A methionine lies at the heart of the binding site on this target, a PTS EIIA type-4 domain-containing protein from Betaproteobacteria. Leucine, proline and cysteine side chains join it in a nonpolar patch, with lysines and other polar residues around the rim.

Target sequence: MFRFLLITHGNLGQSLVECVEKNLQKKYNNLIDIISLNSSDIDVSKKELDAYVNKNKDCEIIILTDLYGASSSNIVKKHTSQENIYAISGLNLPMLMKAVTFKTNDIQTMVDEIIKCGNKSIINFL

The starting design is a helical minibinder of 88 residues: SKEKKLLRKMRKILRDARDDPALLTPKAFKKTLKRVRRKISEADVSDEFKDNLKMKINFMIGYVPAIDDGDVKDLLEHLIEVVEEKLN

Modelled complex:
């Protein structure tokens, strides 16, 4: 069973989930959790992540961050050596759509498909 | 009701696409969504009911460029479930 943890700045994670839930007419609180980064006190966010990982140690967790660098990498890198935890940056709306609609029981396949969807969704309008 | 008649037409179109392997591509899925949108536009129901349904169909059309063949059946099944919930 996969769980998705959004680690984003401000209300970005909440807004993405609300958009998906409204347009798919489905709630995902049993699948998606959100940590909003506190850039003025990174230790609060670190503690939230540590507690989440410990509470969900029996789950496979895919972390989705908005940005790769700095605060996001500092919080996330501690955990990515664990076999049940994967992390992907550059979260966009199509990636979240893929995460909640694509069905697989293989975590590497899910990670690869989310990355592909995110990249494929970026198109030059000319 | 007129609303339920429209919803049953939508369900049939979606189910026919789900059950036809030739229609399980993003290009065919986009065409199926456009067929559903046309049925919504033609229906004898309120503009508010039409607009609500079209908003969700248009959202899904906007997602199509990001998907591949492997997504289409699951997305069709999701849409069918939404329609079936409205029919209850």
């Amino acid at each position: 069973m996969f769980r998705f943890l959004l680690i984003t700045h401000g209300n970005l994670g909440q807004s993405l989930v609300e958009c998906v839930e409204k347009n798919l007419q489905k709630k995902y609180n049993n699948l998606i959790d959100i940590i909003s980064l506190n850039s003025s006190d990174i230790d609060v966010s670190k503690k939230e992540l540590d507690a989440y990982v410990n509470k969900n140690k029996d789950c496979e967790i895919i972390i989705l961050t908005d940005l790769y660098g700095a605060s996001s990498s500092n919080i996330v890198k501690k955990h990515t050596s664990q076999e049940n935890i994967y992390a992907i940056s550059g979260l966009n709306l199509p990636m979240l759509m893929k995460a909640v609609t694509f069905k697989t029981n293989d975590i590497q396949t899910m990670v690869d498909e989310i990355i592909k969807c995110g990249n494929k969704s970026i198109i030059n309008f000319l | 009701s007129k609303e339920k008649k429209l919803l049953r037409k939508m369900r049939k179109i979606l189910r026919d696409a789900r059950d036809d392997p030739a229609l399980l591509t993003p290009k065919a899925f986009k065409k199926t969504l456009k067929r559903v949108r046309r049925k919504i536009s033609e229906a004898d129901v309120s503009d508010e009911f039409k607009d609500n349904l079209k908003m969700k169909i248009n959202f899904m059309i906007g997602y199509v460029p990001a998907i591949d063949d492997g997504d289409v059946k699951d997305l069709l099944e999701h849409l069918i479930e939404v329609v079936e919930e409205k029919l209850n």

All structures here are computed, and each change in binding reflects how a prediction rates the variant's interface, with nothing measured by experiment.

The binder's third helix lays Phe59 and Tyr63 against that methionine, target Met97, while the following loop and fourth helix meet the rim. Each candidate makes one or two swaps in the working design, the best binder so far, and is compared with it.

## Candidate 1: Met60Asp and Tyr63Met

Both swaps fall in helix 3. Met60 only grazes target Leu24 and Met97, whereas Tyr63 rests against target Pro94, Met97 and Cys117 and hydrogen-bonds to the backbone of Lys98. Predicted binding is much weaker. The binder can no longer be placed reliably, so there are no new contacts to read. Losing the ring or bringing a charge to a nonpolar surface could each be responsible.

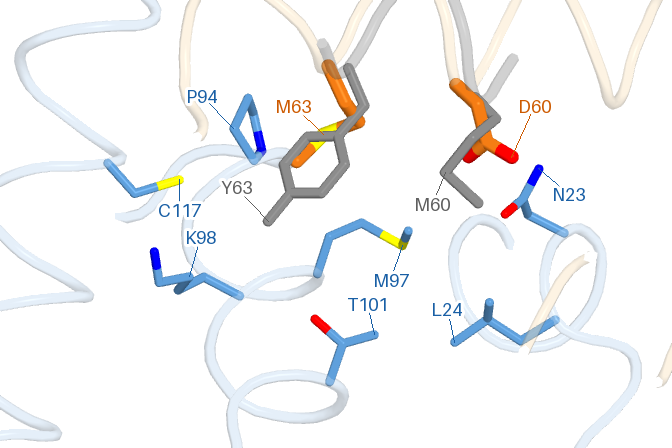
Met60Asp and Tyr63Met, with old side chains in gray, new ones in orange and target residues, including Leu24, Pro94, Met97 and Cys117, in blue. Dashes in these pictures mark polar contacts in a single prediction; the discussion ignores those that don't recur across predictions.

## Candidate 2: Gly70Trp

Gly70, in helix 4, makes glancing contact with target Phe102. With tryptophan here, predicted binding is essentially unchanged, and glycine stays. The indole lies against target Phe102 and Glu113 and hydrogen-bonds to the latter, while binder Asp68 gains a salt bridge to target Lys120. There appears to be room for a large residue, but added contacts need not bring an advantage.

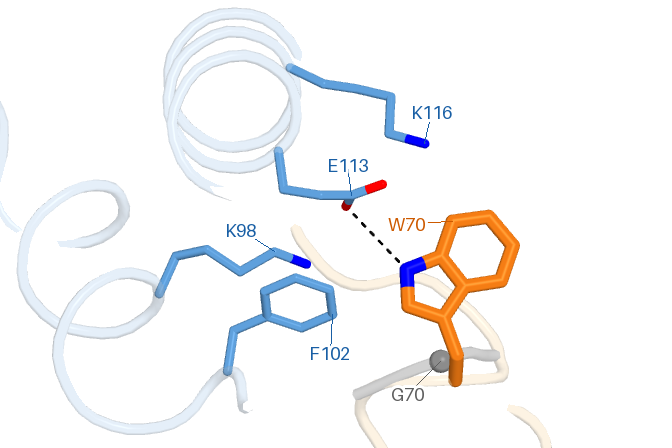
Gly70Trp beside target Phe102 and Glu113.

## Candidate 3: Ala66Val and Lys86Ile

Ala66 of helix 3 sits against target Ser121, and Lys86 of helix 4 just reaches target Gln25. The predicted effect of the pair is negative. Val66 touches target Cys117, Lys120 and Ser121, and Ile86 settles against Gln25. Elsewhere, binder Phe59 parts from target Cys19, and binder Asp71 loses its packing with target Lys98. Added bulk may shift the binder, though this pair alone cannot show which swap is responsible.

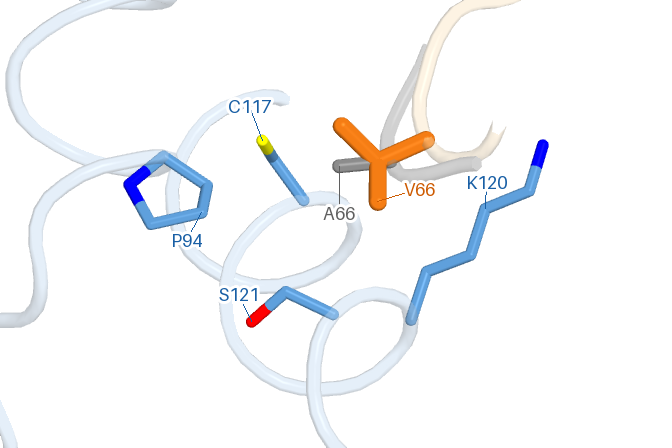
Ala66Val among target Cys117, Lys120 and Ser121.

## Candidate 4: Leu75Pro

Leu75 projects from helix 4 onto target Thr101. Proline makes predicted binding weaker. It scarcely reaches Thr101, and the backbone of binder Ile67 loses its hydrogen bond to target Lys120, although binder Asp74 gains contact with target Phe102. The shorter reach is a likely cause, and proline, lacking a backbone amide hydrogen, may also strain the helix.

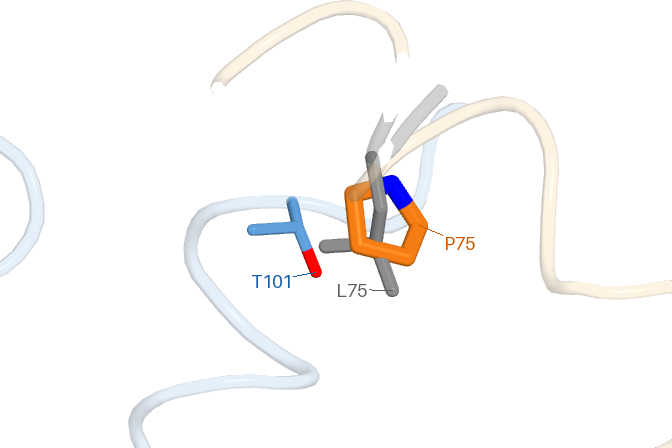
Leu75Pro opposite target Thr101.

## Candidate 5: Ala66Val

This time Ala66, the small neighbor of target Ser121, changes alone. Predicted binding is again weaker. Valine adds contacts with target Cys117 and Lys120, but binder Asp71 once more loses its packing with target Lys98. The valine is thus enough to cause a setback. Its branched side chain probably acts as a wedge where alanine lets the surfaces approach closely.

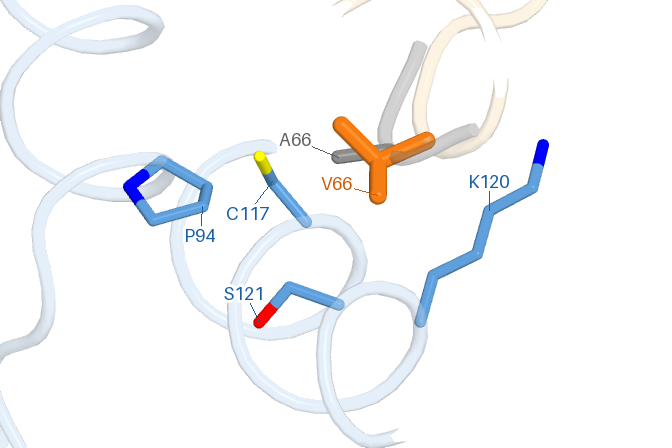
Ala66Val with target Pro94, Cys117, Lys120 and Ser121.

## Candidate 6: Asp68Pro and His78Arg

Asp68, in the loop, forms a salt bridge with target Lys116 while lying near the like-charged Glu113. His78, in helix 4, touches target Leu24 and hydrogen-bonds to its backbone. Together the swaps have a negative predicted effect.

Pro68 touches Lys116 but cannot pair with its charge, and binder Ile67 loses its hydrogen bond to target Lys120. Arg78 keeps the bond to Leu24 but brings a positive charge beside target Lys26. A disturbed loop, charge repulsion or both could explain the result.

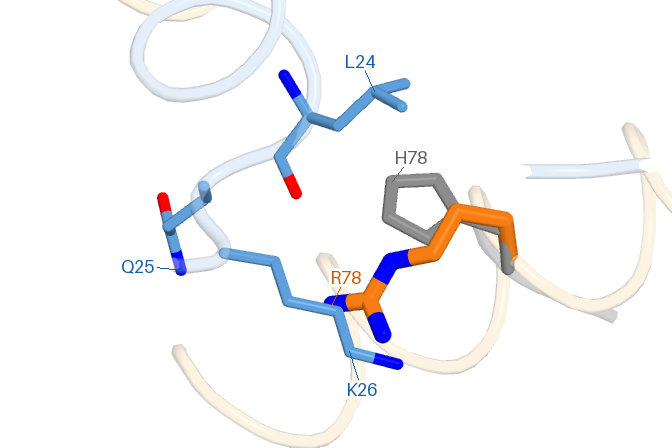
His78Arg near target Leu24, Gln25 and Lys26.

## Candidate 7: Tyr63Glu

Glutamate replaces the ring that covers target Pro94, Met97 and Cys117. Predicted binding falls sharply, and no dependable arrangement of the complex emerges. A carboxylate is costly to remove from water, and it is presumably a poor substitute for a broad aromatic face on this nonpolar patch.

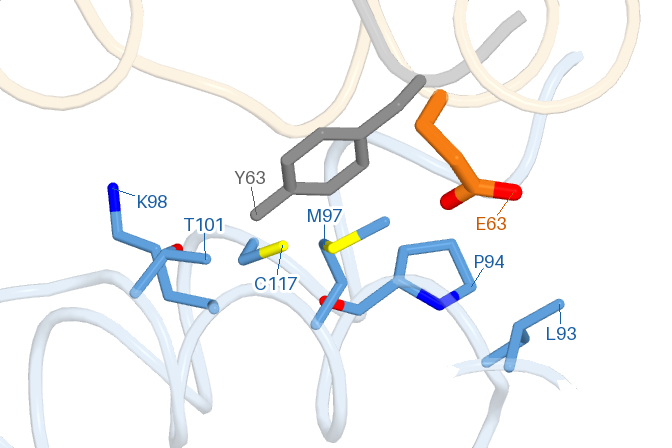
Tyr63Glu with target Pro94, Met97, Lys98 and Cys117.

## Candidate 8: Phe59Thr

One turn from Tyr63 along helix 3, Phe59 nestles among target Cys19, Asn23, Leu93 and Met97. The swap weakens predicted binding. Threonine retains only Asn23, and new contacts from binder Lys56 to target Asn23 and binder Val82 to target Leu24 do not compensate. The small polar side chain seems unable to fill the space the phenyl ring occupies.

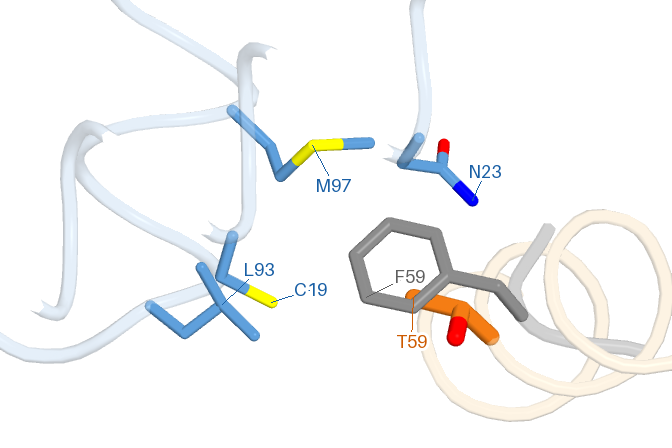
Phe59Thr among target Cys19, Asn23, Leu93 and Met97.

## Candidate 9: His78Leu

His78 meets target Leu24 through both packing and a hydrogen bond to its backbone. With leucine in its place, predicted binding is stronger, and this candidate becomes the working design. Leu78 gives up the hydrogen bond and lies against target Leu24 and Lys26. A neutral, nonpolar side chain probably suits both that leucine and the hydrocarbon stem of the lysine. A hydrogen bond at the rim may be worth little, since water can supply a replacement.

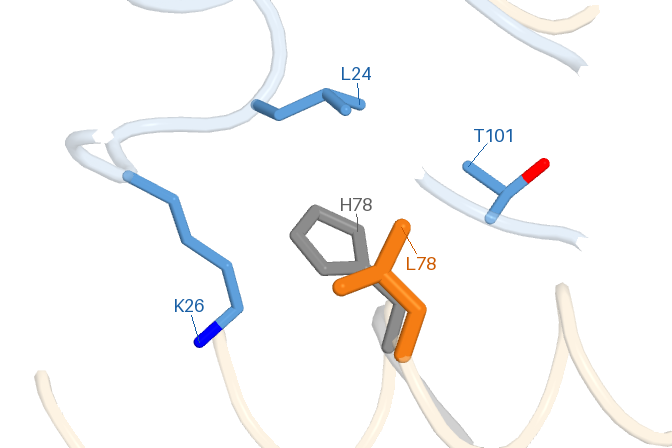
His78Leu with target Leu24, Lys26 and Thr101.

## Candidate 10: Arg35Glu and Lys73Glu

These swaps reverse the charges of Arg35 in helix 2 and Lys73 in helix 4, neither of which has a lasting contact with the target. The predicted effect is neutral, and the pair is not kept. Neither glutamate engages the target. Binder Glu77 loses a salt bridge to target Lys103, which suggests that this pairing is dispensable.

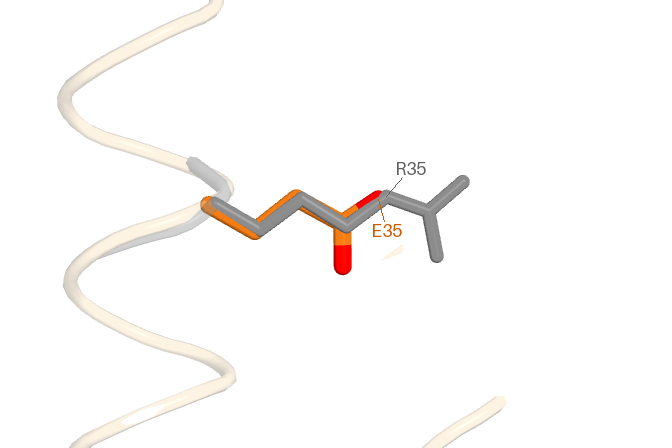
Arg35Glu, with no target residue near enough to draw.

## Candidate 11: Leu75Tyr and Lys86Trp

In the working design, Leu75 leans on target Thr101 and Lys86 hydrogen-bonds to target Gln25. Predicted binding is weaker with the two aromatics. Tyr75 touches and hydrogen-bonds to Thr101, and Trp86 lies against Gln25. Despite some new polar links elsewhere, binder Asp71 loses packing with target Lys98, and binder Asp74 and Glu77 lose contacts with target Lys103. One or both rings may displace helix 4.

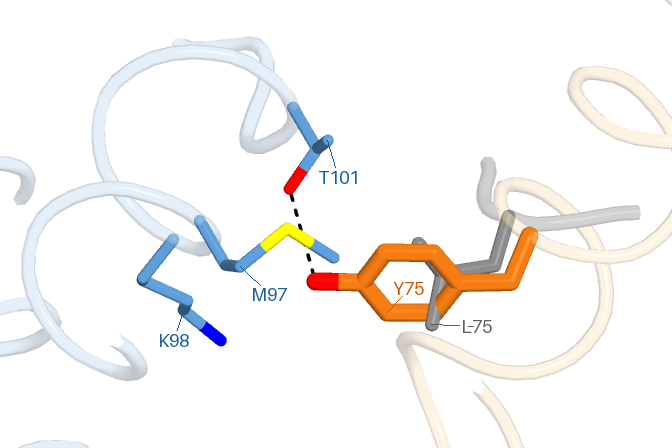
Leu75Tyr beside target Met97, Lys98 and Thr101.

## Candidate 12: Met55Gln and Ala66Val

Along helix 3, Met55 rests on target Lys22 and Ala66 on target Ser121. The predicted effect is negative. Gln55 only brushes target Lys22 and Asn23. Val66 reaches target Cys117 as binder Tyr63 loses it, and the packing of binder Asp71 with target Lys98 disappears again. This fits the crowding inferred earlier for valine, while the glutamine's share remains unknown.

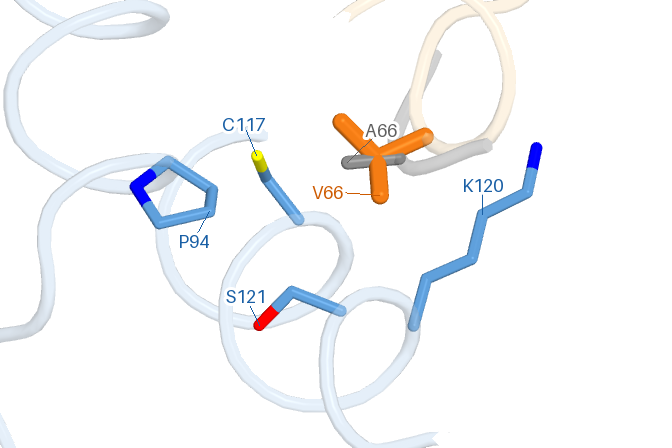
Ala66Val near target Cys117 and Ser121.

## Candidate 13: Leu14Tyr and Val83Ala

Neither Leu14 in helix 1 nor Val83 in helix 4 is in regular contact with the target. Predicted binding is stronger, so both swaps join His78Leu in the working design. The new residues also stay clear of the target, and the contacts do not explain the gain. A change in how the binder's own helices fit together is possible, but neither swap can be credited alone.

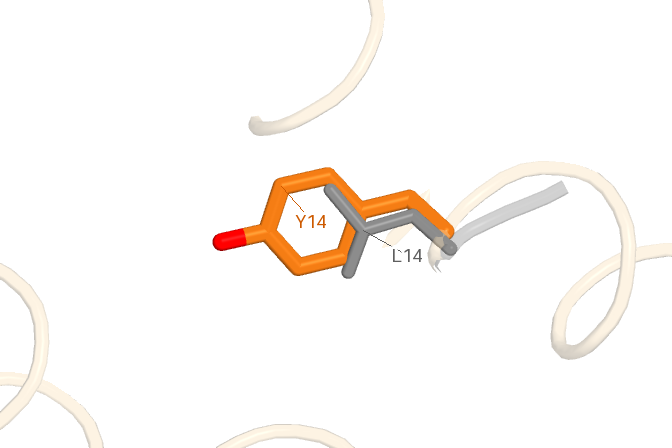
Leu14Tyr, with no target residue close enough to appear.

## Candidate 14: Asn52Asp

Asn52 lies in helix 3 without a consistent partner on the target. Predicted binding stays about level, and the working design keeps asparagine. Aspartate finds no partner either, so its similar shape and added charge probably matter little here.

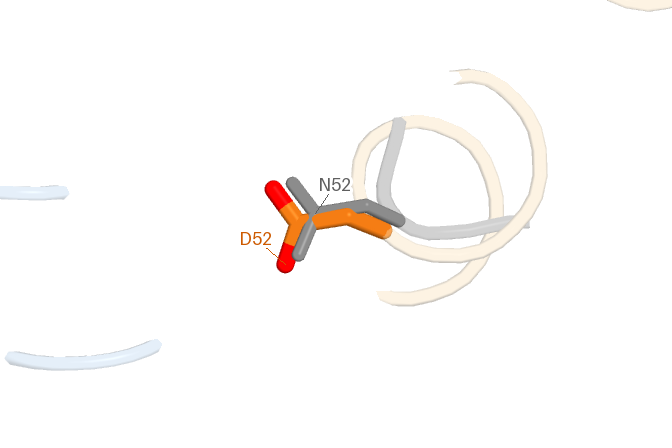
Asn52Asp, with no target residue within drawing range.

## Candidate 15: Tyr63Ala

This swap removes the ring lying on target Pro94, Met97 and Cys117, along with the hydrogen bond to the Lys98 backbone. The predicted effect is strongly negative. Alanine touches only Met97. Binder Pro65 and Ala66 pick up target Ile123 and Pro94, respectively, while binder Asp74 lets go of target Lys103. The binder may be tilting toward the vacancy without filling it.

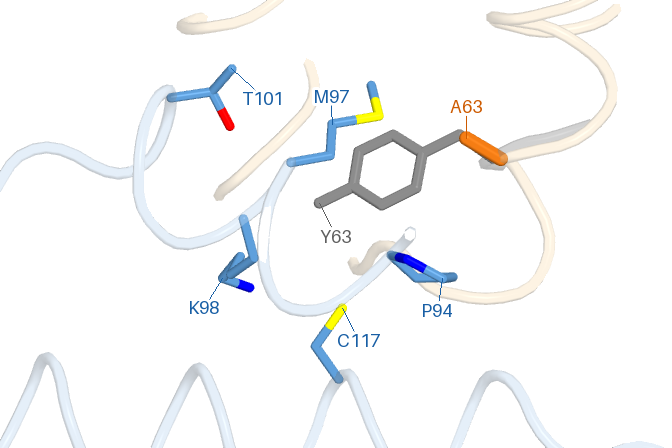
Tyr63Ala facing target Pro94, Met97, Lys98 and Cys117.

## Candidate 16: Asp71Trp

Asp71, in helix 4, lies against target Lys98 and forms a salt bridge with it. Tryptophan leaves predicted binding much weaker. It spreads over target Met97, Lys98, Thr101, Phe102 and Cys117 and hydrogen-bonds to Thr101. However, the salt bridge is gone, binder Met60 loses target Met97, and binder Tyr63 loses target Cys117. The indole probably intrudes on existing packing as well as removing a useful charge.

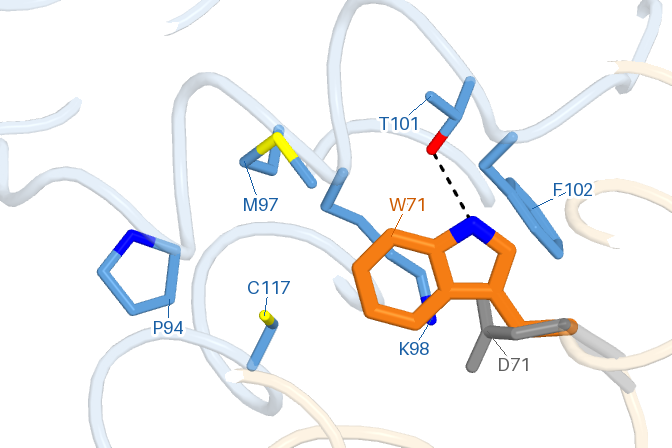
Asp71Trp among target Met97, Lys98, Thr101, Phe102 and Cys117.

## Candidate 17: Leu75Ala

Leu75, the partner of target Thr101, has its side chain trimmed to a methyl group. A large drop in predicted binding follows. Alanine makes no lasting target contact, binder Met60 and Tyr63 lose target Met97 and Cys117, respectively, and binder Asp71 ends up near the like charge of target Glu113. Leucine appears to be a support that keeps the neighboring interface seated.

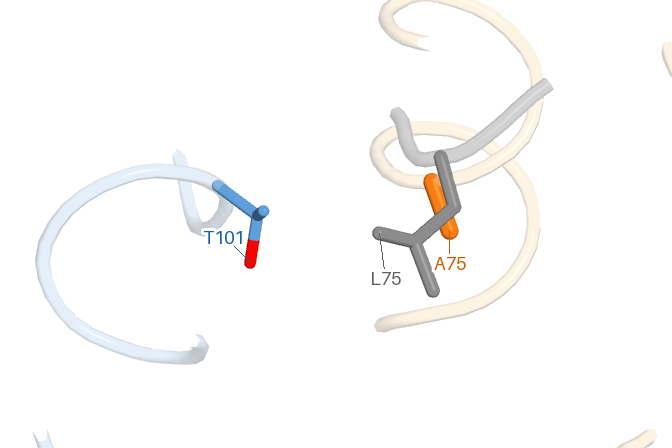
Leu75Ala across from target Thr101.

## Candidate 18: Tyr63Met

Tyr63, which spans target Pro94, Met97 and Cys117 and bonds to the Lys98 backbone, now becomes methionine with binder Met60 intact. Predicted binding is far weaker. Methionine keeps Pro94 and Met97 but loses Cys117 and the hydrogen bond, and binder Asp74 separates from target Lys103. Nonpolar character alone seems insufficient. Tyrosine's shape, its hydroxyl or both are likely to matter, and these swaps do not separate the two.

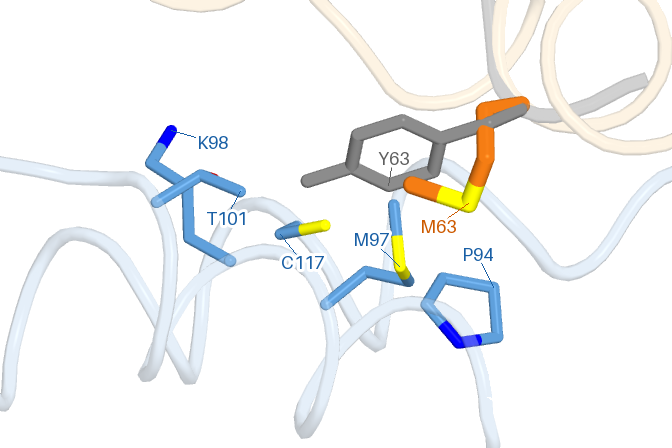
Tyr63Met beside target Pro94, Met97, Lys98 and Cys117.

## What the target asks of a binder

The best design overall is candidate 13, which carries Leu14Tyr, His78Leu and Val83Ala. Its predicted binding is much stronger than that of the starting design, and its interface is modelled with confidence.

Final sequence: SKEKKLLRKMRKIYRDARDDPALLTPKAFKKTLKRVRRKISEADVSDEFKDNLKMKINFMIGYVPAIDDGDVKDLLELLIEVAEEKLN

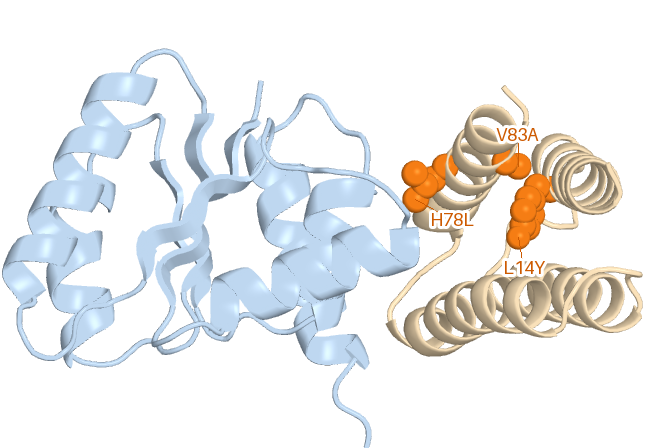
The whole final complex, with the target in pale blue, the binder in pale orange and side chains that differ from the start as orange spheres.

The predictions favor an aromatic pair on binder helix 3, gathered around target Met97. Phe59 fills the space by target Cys19 and Leu93, while Tyr63 covers target Pro94 and Cys117 and bonds to the Lys98 backbone. Nearby, binder position 66 does better with a small alanine than with valine.

On binder helix 4, they favor a compact acid at 71 to pair with target Lys98, a medium-sized nonpolar residue such as leucine at 75 against target Thr101, and another at 78 against target Leu24 and Lys26. Binder Asp68, Glu77, Glu81 and Glu85 form further salt bridges with the target's rim lysines, although no candidate isolates their value.

The predictions disfavor shrinking residues 59, 63 or 75, putting an acid on the nonpolar patch, placing proline at 75, and adding bulk at 66 or 71. A larger side chain can gain contacts of its own while costing its neighbors theirs, so the favored binder is one that keeps its aromatic pair and the supporting fourth helix seated together.